Side-chain replacements in a minibinder against a Dyella pathogenicity locus protein

The binder covered a largely helical surface of the Dyella pathogenicity locus protein, where a nonpolar strip and an adjoining loop were bordered by charged and polar side chains. All structures and effects described here came from a prediction model and may not reflect real binding.

Target sequence: MEQFSDWERGCLLDVPGIGLAVVSRLEQIGICTLDQLADAEVDDVLLQISTLLGAACWRTSPQARVAVMLAVALARHSAPLASSR

Starting binder, 91 residues: SEKRKAKLIAIALALLEVIKQEAGGDDPEVKEDLSKLEKLLEKYEGDPSKFTREDFEEIIKMMAKIIRREGPSELRDLADQLMEKYLKSLS

Modelled complex:
């Protein structure tokens, strides 16, 4: 599966600061479940996305950093509840 | 439903985690407020059935207060977004 499920995507999108662009970029670097996202390192995710986009300035954006921090934190707190696994 | 309450609790815990990492934390009042929020959310994480929408709204108000008092500028947009999304700040 290359994409978050509808439930997982909805959980991420409910967080202010996380939009469709962030969700899509996570999928493009190979993170498509909250379980994967929960195990990710924020700085590694930022680096992978900035490399994907060819845009080092995105990596240094405070808004991008906050969005990724929120995504990882959400995944850590919701993955056991959402998947029951 | 309990699943929706658990989702709101997870969102609040994620927000709390980011605020703790990004707020300066030098103000003792802010440290006390963050500690109270953490304990409250941990309680409801263990028993989501008792968590209400009103509880969530109070938590969001407290988080926005903390962000506006001690948060860096990048989090202030988040405080505005929280108030708009979860509270009726448009009147």
């Amino acid at each position: 599966m290359e994409q978050f499920s509808d439930w997982e995507r909805g959980c991420l999108l409910d967080v202010p600061g996380i939009g469709l662009a962030v969700v899509s970029r996570l999928e493009q670097i190979g993170i498509c479940t909250l379980d994967q996202l929960a195990d990710a390192e924020v700085d590694d995710v930022l680096l992978q996305i900035s490399t994907l986009l060819g845009a080092a300035c995105w990596r240094t954006s405070p808004q991008a950093r906050v969005a990724v921090m929120l995504a990882v934190a959400l995944a850590r707190h919701s993955a056991p509840l959402a998947s029951s696994r | 439903s309990e699943k929706r309450k658990a989702k709101l609790i997870a969102i609040a815990l994620a927000l709390l985690e980011v605020i703790k990492q990004e707020a300066g934390g030098d103000d003792p009042e802010v440290k006390e407020d963050l500690s109270k929020l953490e304990k409250l959310l941990e309680k409801y994480e263990g028993d989501p059935s008792k968590f209400t929408r009103e509880d969530f709204e109070e938590i969001i108000k407290m988080m926005a207060k903390i962000i506006r008092r001690e948060g860096p500028s990048e989090l202030r947009d988040l405080a505005d977004q929280l108030m708009e999304k979860y509270l009726k700040s448009l009147s």

Binder helix 1 ran from target W7 and L81, past H77, to L70 and M69. Helix 4 reached target P62, V66 and the loop around P16. Each step was compared with the working design, the best so far.

For the variant with V18->D, L78->M and K85->R, predicted affinity declined sharply. The model could not place this binder reliably. Binder V18 had rested against target M69 and L70, L78 against P16 and L70, and K85 against D14 and P16. Burying a carboxylate at position 18 was a plausible cause, although the replacements were not tested separately.

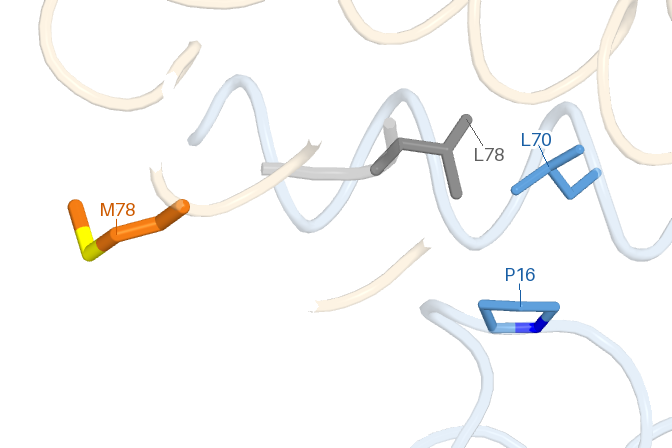
L78->M beside target P16 and L70, with the variant laid onto the earlier pose; close-ups show old side chains in gray, new ones in orange and target residues in blue. These views use one predicted model apiece and draw its polar contacts as dashes; the text goes by what most predictions agree on, which may be fewer bonds.

Engineered into the working design, K3->S, A14->L and L15->I greatly loosened predicted binding. Binder S3 lost target W7, and I15 only grazed L70. The larger L14 kept target A73 and L74 and reached H77, but binder A10 and L13 lost H77, suggesting that the added bulk displaced helix 1.

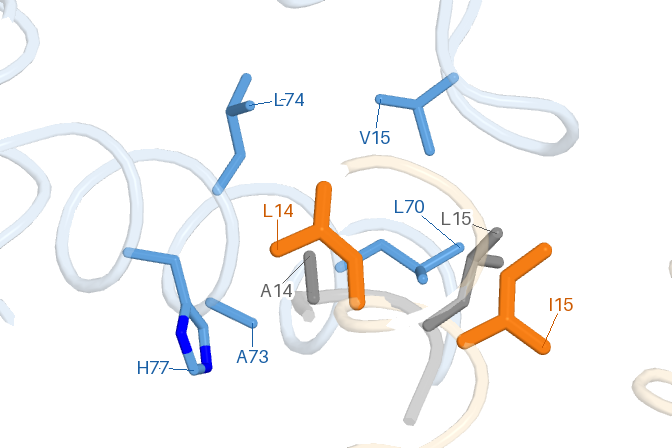
A14->L and L15->I with target V15, L70, A73, L74 and H77.

For A6->V, A10->L and A14->L together, the computed call was far worse. No dependable complex emerged. The binder's alanines had faced target L81, H77 and the A73/L74 pair, respectively. Small side chains let helices approach closely, and enlarging them together may have prevented this.

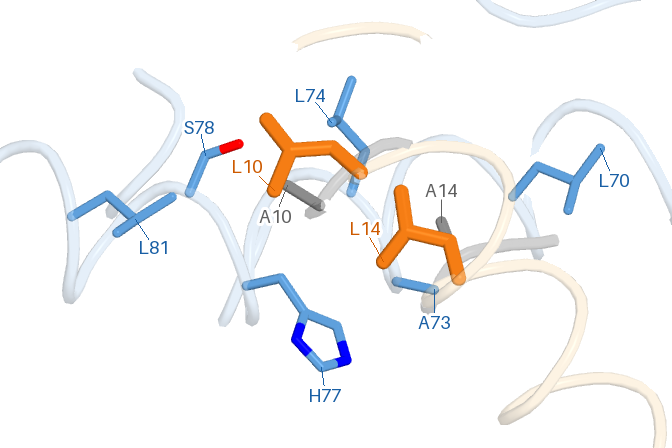
A14->L and A10->L with target L70, A73, L74, H77, S78 and L81.

In the variant with K7->Q and L87->G, predicted recognition of the target improved. Binder K7 had touched target W7 and C11 and formed a salt bridge with D14. The neutral Q7 kept C11, reached L81 and hydrogen-bonded to S78, while binder R4 took over the salt bridge. This exchange may have outweighed contacts lost at binder E17, L78 and Q81. Position 87 lay off the interface, but its contribution was not isolated. Both replacements entered the working design.

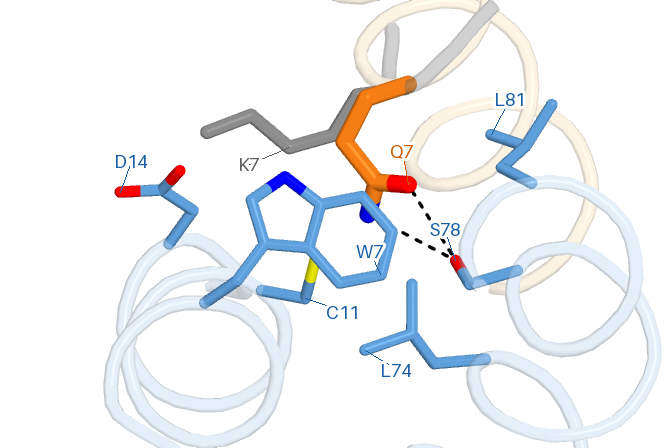
K7->Q with target W7, C11, D14, L74, S78 and L81.

K3->R with Q21->R was probably a neutral change for predicted binding. Binder R3 retained the lysine's contact with target W7 and its hydrogen bond to the L81 backbone, and R21 still met M69. The arginines also came close to target R85 and R76, respectively, where repulsion may have offset any added contact. Neither was kept.

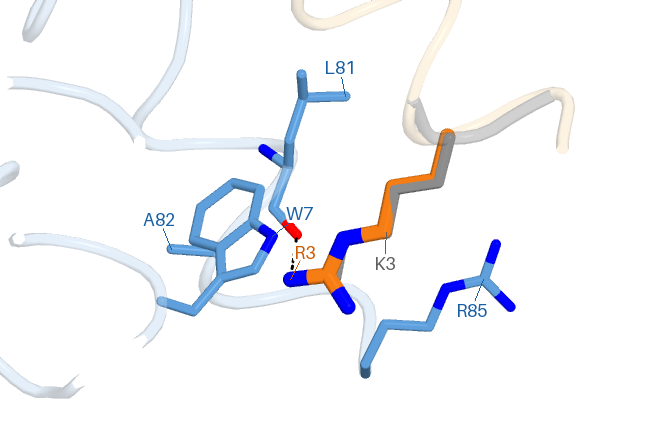
K3->R with target W7, L81, A82 and R85.

With R4->F and L78->K, modelled affinity declined. Binder F4 gave up the salt bridge to target D14 and found no other partner. K78 lay against target P16, which the leucine had by then only brushed, while binder K85 lost D14 and D77 lost its hydrogen bond to Q63. Leaving the target's aspartate less well partnered was a likely cost.

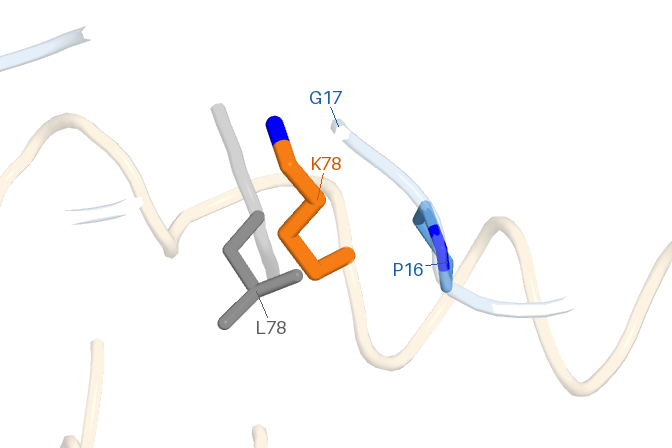
L78->K with target P16 and G17, the old binder laid onto the new pose.

Introduced into the working design, L78->R and Y86->F loosened predicted binding. Binder R78 made no lasting contact. Without the tyrosine hydroxyl, F86 could not hydrogen-bond to the backbone of target D14, and it scarcely reached P16. Binder K85 also lost both residues, suggesting a weaker hold on the loop.

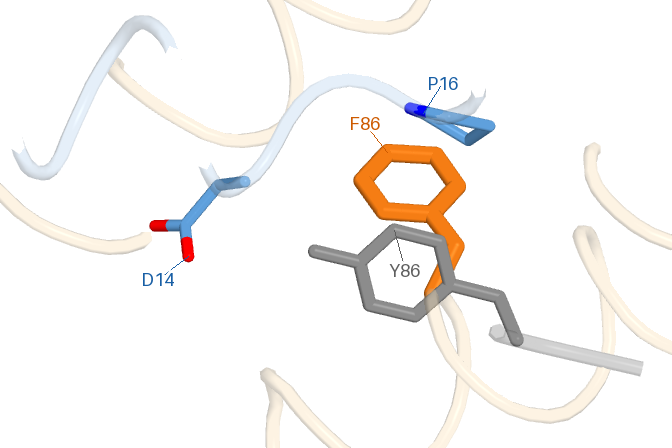
Y86->F with target D14 and P16.

Q7->W with E22->M was computed to be worse. The binder's new tryptophan spread over target C11, L74, S78 and L81 but lacked the hydrogen bond to S78. Binder M22 kept target M69 and added V66, while forfeiting the salt bridge that E22 had made with R65. Added nonpolar contact apparently did not repay the polar losses.

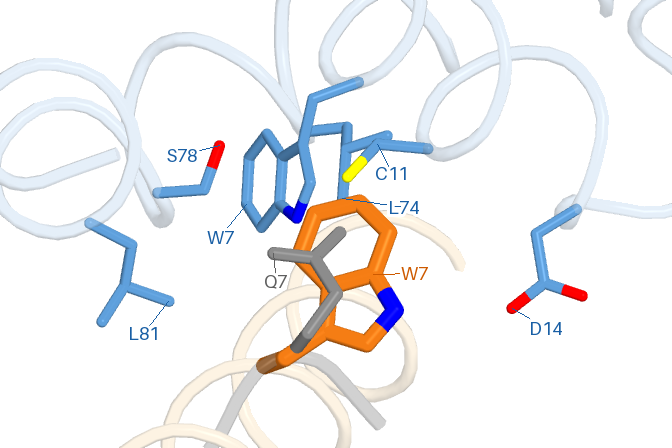
Q7->W with target W7, C11, D14, L74, S78 and L81.

In the variant with A6->G, Q7->N and E22->D, expected recognition was poorer than in the working design. Each replacement shortened a side chain. Binder G6 was left at the fringe of target L81, N7 retained only C11, and D22 lost R65 and hardly met M69. The polar groups seemed to lack the necessary reach, and glycine may also have destabilized the helix.

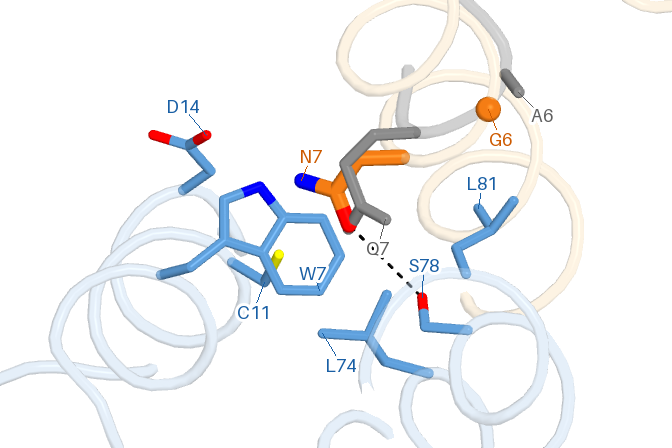
Q7->N and A6->G with target W7, C11, D14, L74, S78 and L81.

The combination of K3->I, Q7->W and K85->R probably gave a worse binder in the model. Binder I3 lost target W7 and L81, and the tryptophan again traded the S78 hydrogen bond for broader contact. The binder's R85 bonded to the backbone of target L13 and D14 but no longer lay against P16. The salt bridge from binder E17 to target R76 also disappeared, so several losses could have contributed.

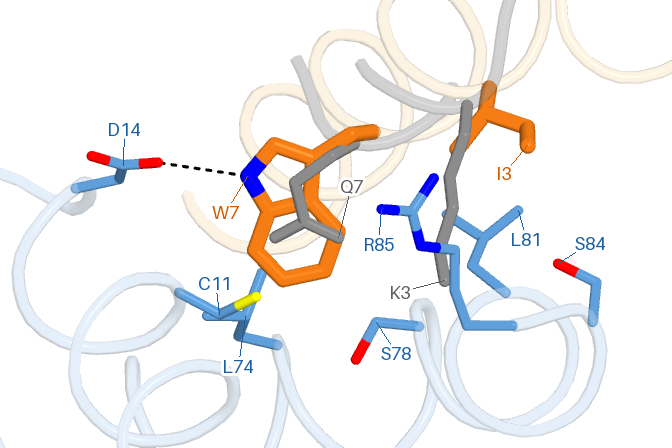
Q7->W and K3->I with target C11, D14, L74, S78, L81, S84 and R85.

For the variant with K3->V, A14->Q and K85->I, predicted affinity fell steeply. Its placement on the target was uncertain. Valine and isoleucine could not supply the binder lysines' hydrogen bonds to the backbone of target L81 and L13. Glutamine at binder position 14 may also have crowded target A73 and L74, as suspected for leucine.

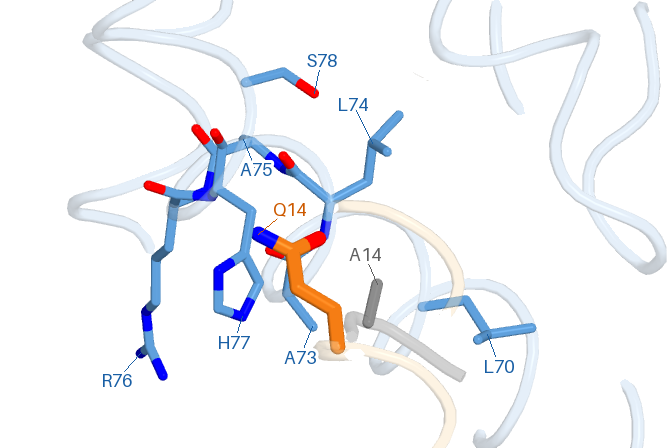
A14->Q with target L70 and A73 through S78, the variant laid onto the earlier pose.

Built into the working design, A6->Y, L15->W and E74->M weakened modelled binding. Binder Y6 and W15 met the same target residues as before, L81 and L70, and M74 added V66 to P62. However, binder Q7 lost target S78 and L81, and D77 lost its hydrogen bond to Q63. The larger side chains may have shifted the helices enough to break these contacts.

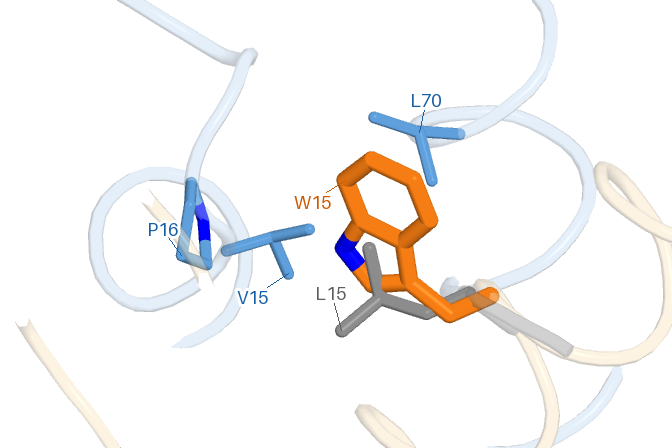
L15->W with target V15, P16 and L70.

For A14->M, L75->Q and Q81->I, the predicted call was much worse. The model found no convincing bound arrangement. Binder position 14 was again enlarged opposite target A73 and L74, and a polar amide replaced the leucine that had covered V66. Either could have been responsible, whereas binder Q81 had only skimmed target P16 and G17.

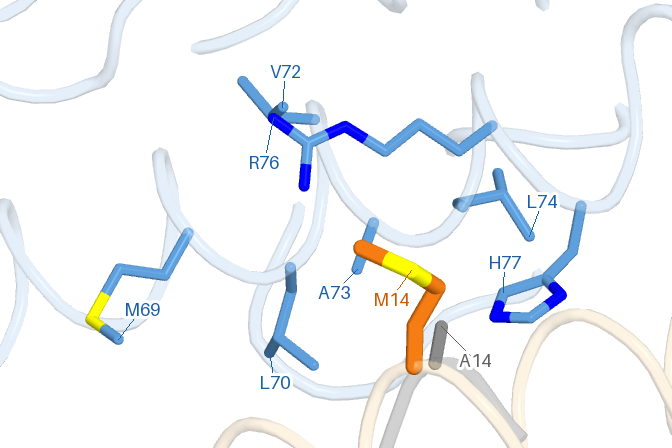
A14->M with target M69, L70, V72, A73, L74, R76 and H77, the variant laid onto the earlier pose.

In the variant with K3->R, Q21->R and L75->S, computed recognition was poorer. The arginine pair alone had been about neutral, which implicated L75->S, at least in this combination. Serine, small and polar, left target V66 without its leucine partner. Binder R3 and D77 also lost their hydrogen bonds, and R21 sat near the like-charged target R65.

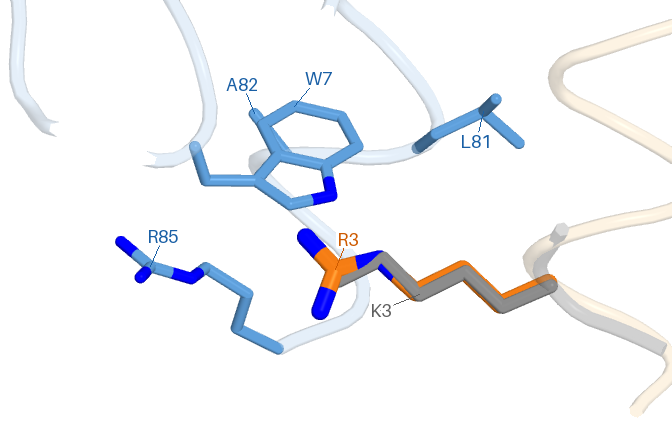
K3->R with target W7, L81, A82 and R85.

The combination of K3->E, A10->N and K20->E probably gave a better binder in the model. Binder E3 exchanged target W7 and L81 for a salt bridge with target R85. Binder N10 preserved the alanine's contact with target H77 and added hydrogen bonds to its backbone and to S78, although Q7 lost L81. Position 20 stayed off the interface. Charge pairing and a compact amide plausibly explained the gain, but their shares were unresolved. All three replacements entered the working design.

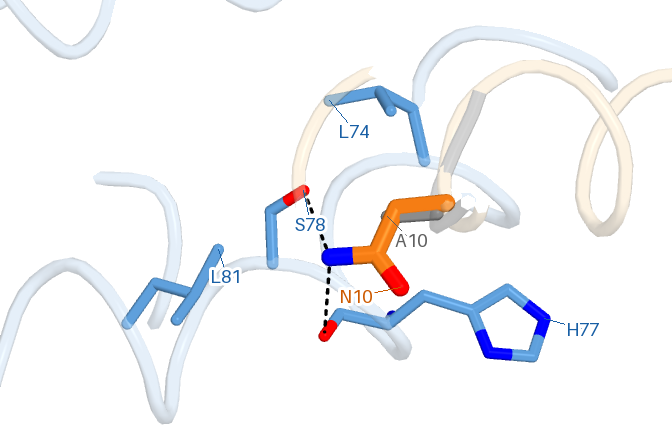
A10->N with target L74, H77, S78 and L81.

With N10->A, E17->D and R76->E, predicted affinity declined. Binder A10 still touched target H77 but lacked the asparagine's hydrogen bonds. The shorter D17 kept its bond to H77 and lost the salt bridge to target R76. The binder's own position 76 had no stable target partner either way, so the lost polar contacts were the likelier explanation.

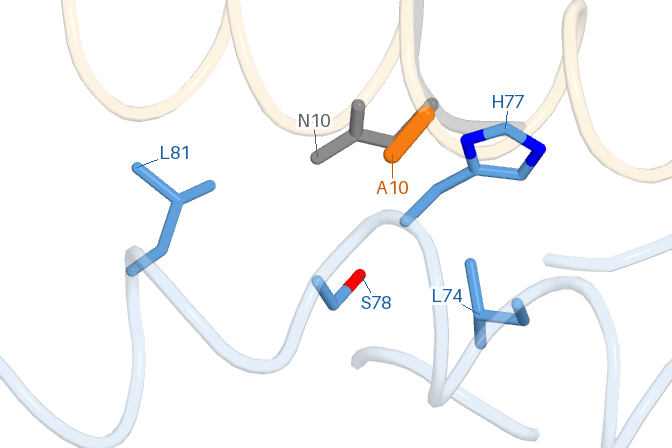
N10->A with target L74, H77, S78 and L81.

Placed in the working design, L15->F, E42->R and M83->I loosened predicted binding. Binder F15 kept target L70 and added P16, R42 in helix 2 just brushed H77, and I83 remained off the interface. Binder D77 lost target Q63, but small gains appeared elsewhere, and the contacts did not clearly explain the decline.

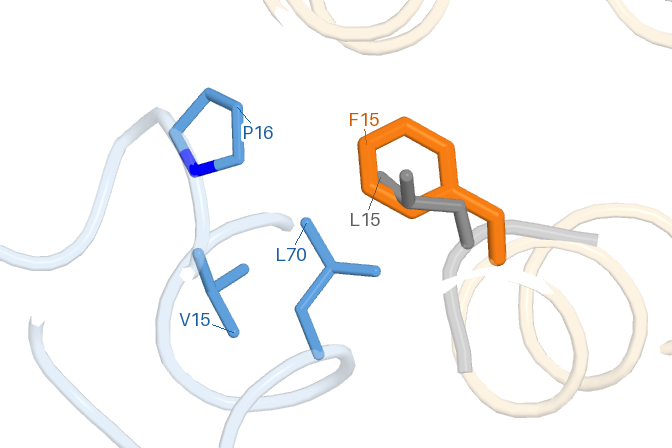
L15->F with target V15, P16 and L70.

The best design overall carried K3->E, K7->Q, A10->N, K20->E and L87->G. Its interface was modelled with confidence, and it was predicted to bind better than the starting design.

Final sequence: SEERKAQLINIALALLEVIEQEAGGDDPEVKEDLSKLEKLLEKYEGDPSKFTREDFEEIIKMMAKIIRREGPSELRDLADQLMEKYGKSLS

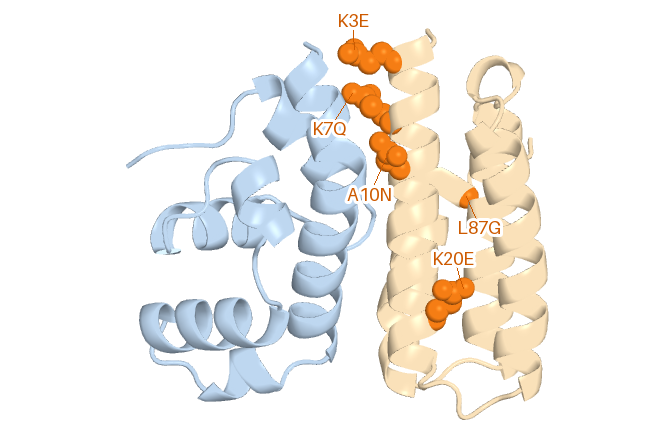
The final complex, with the target in pale blue, the binder in pale orange and side chains that differ from the start as orange spheres.

Taken together, the predictions favored a closely fitted nonpolar center, although most positions were changed only in combination. On the binder, this meant alanine at 14 against target A73 and L74, leucine at 15 and valine at 18 over L70 and M69, and leucine rather than serine at 75, near V66. At the target's loop, binder L82 covered P16, while K85 and Y86 supplied hydrogen bonds to the backbone.

Around this center, the predictions favored polar side chains of matching charge and length. Binder E3, E17 and E22 paired with target R85, R76 and R65, and binder R4 with target D14. Amides suited binder positions 7 and 10, with glutamine against target C11 and asparagine bonding to H77 and S78. The predictions disfavored variants that enlarged position 14, put a charge at 18 or 78, placed aromatic rings at 7 or 15, shortened the glutamates at 17 or 22, or removed the hydroxyl at 86.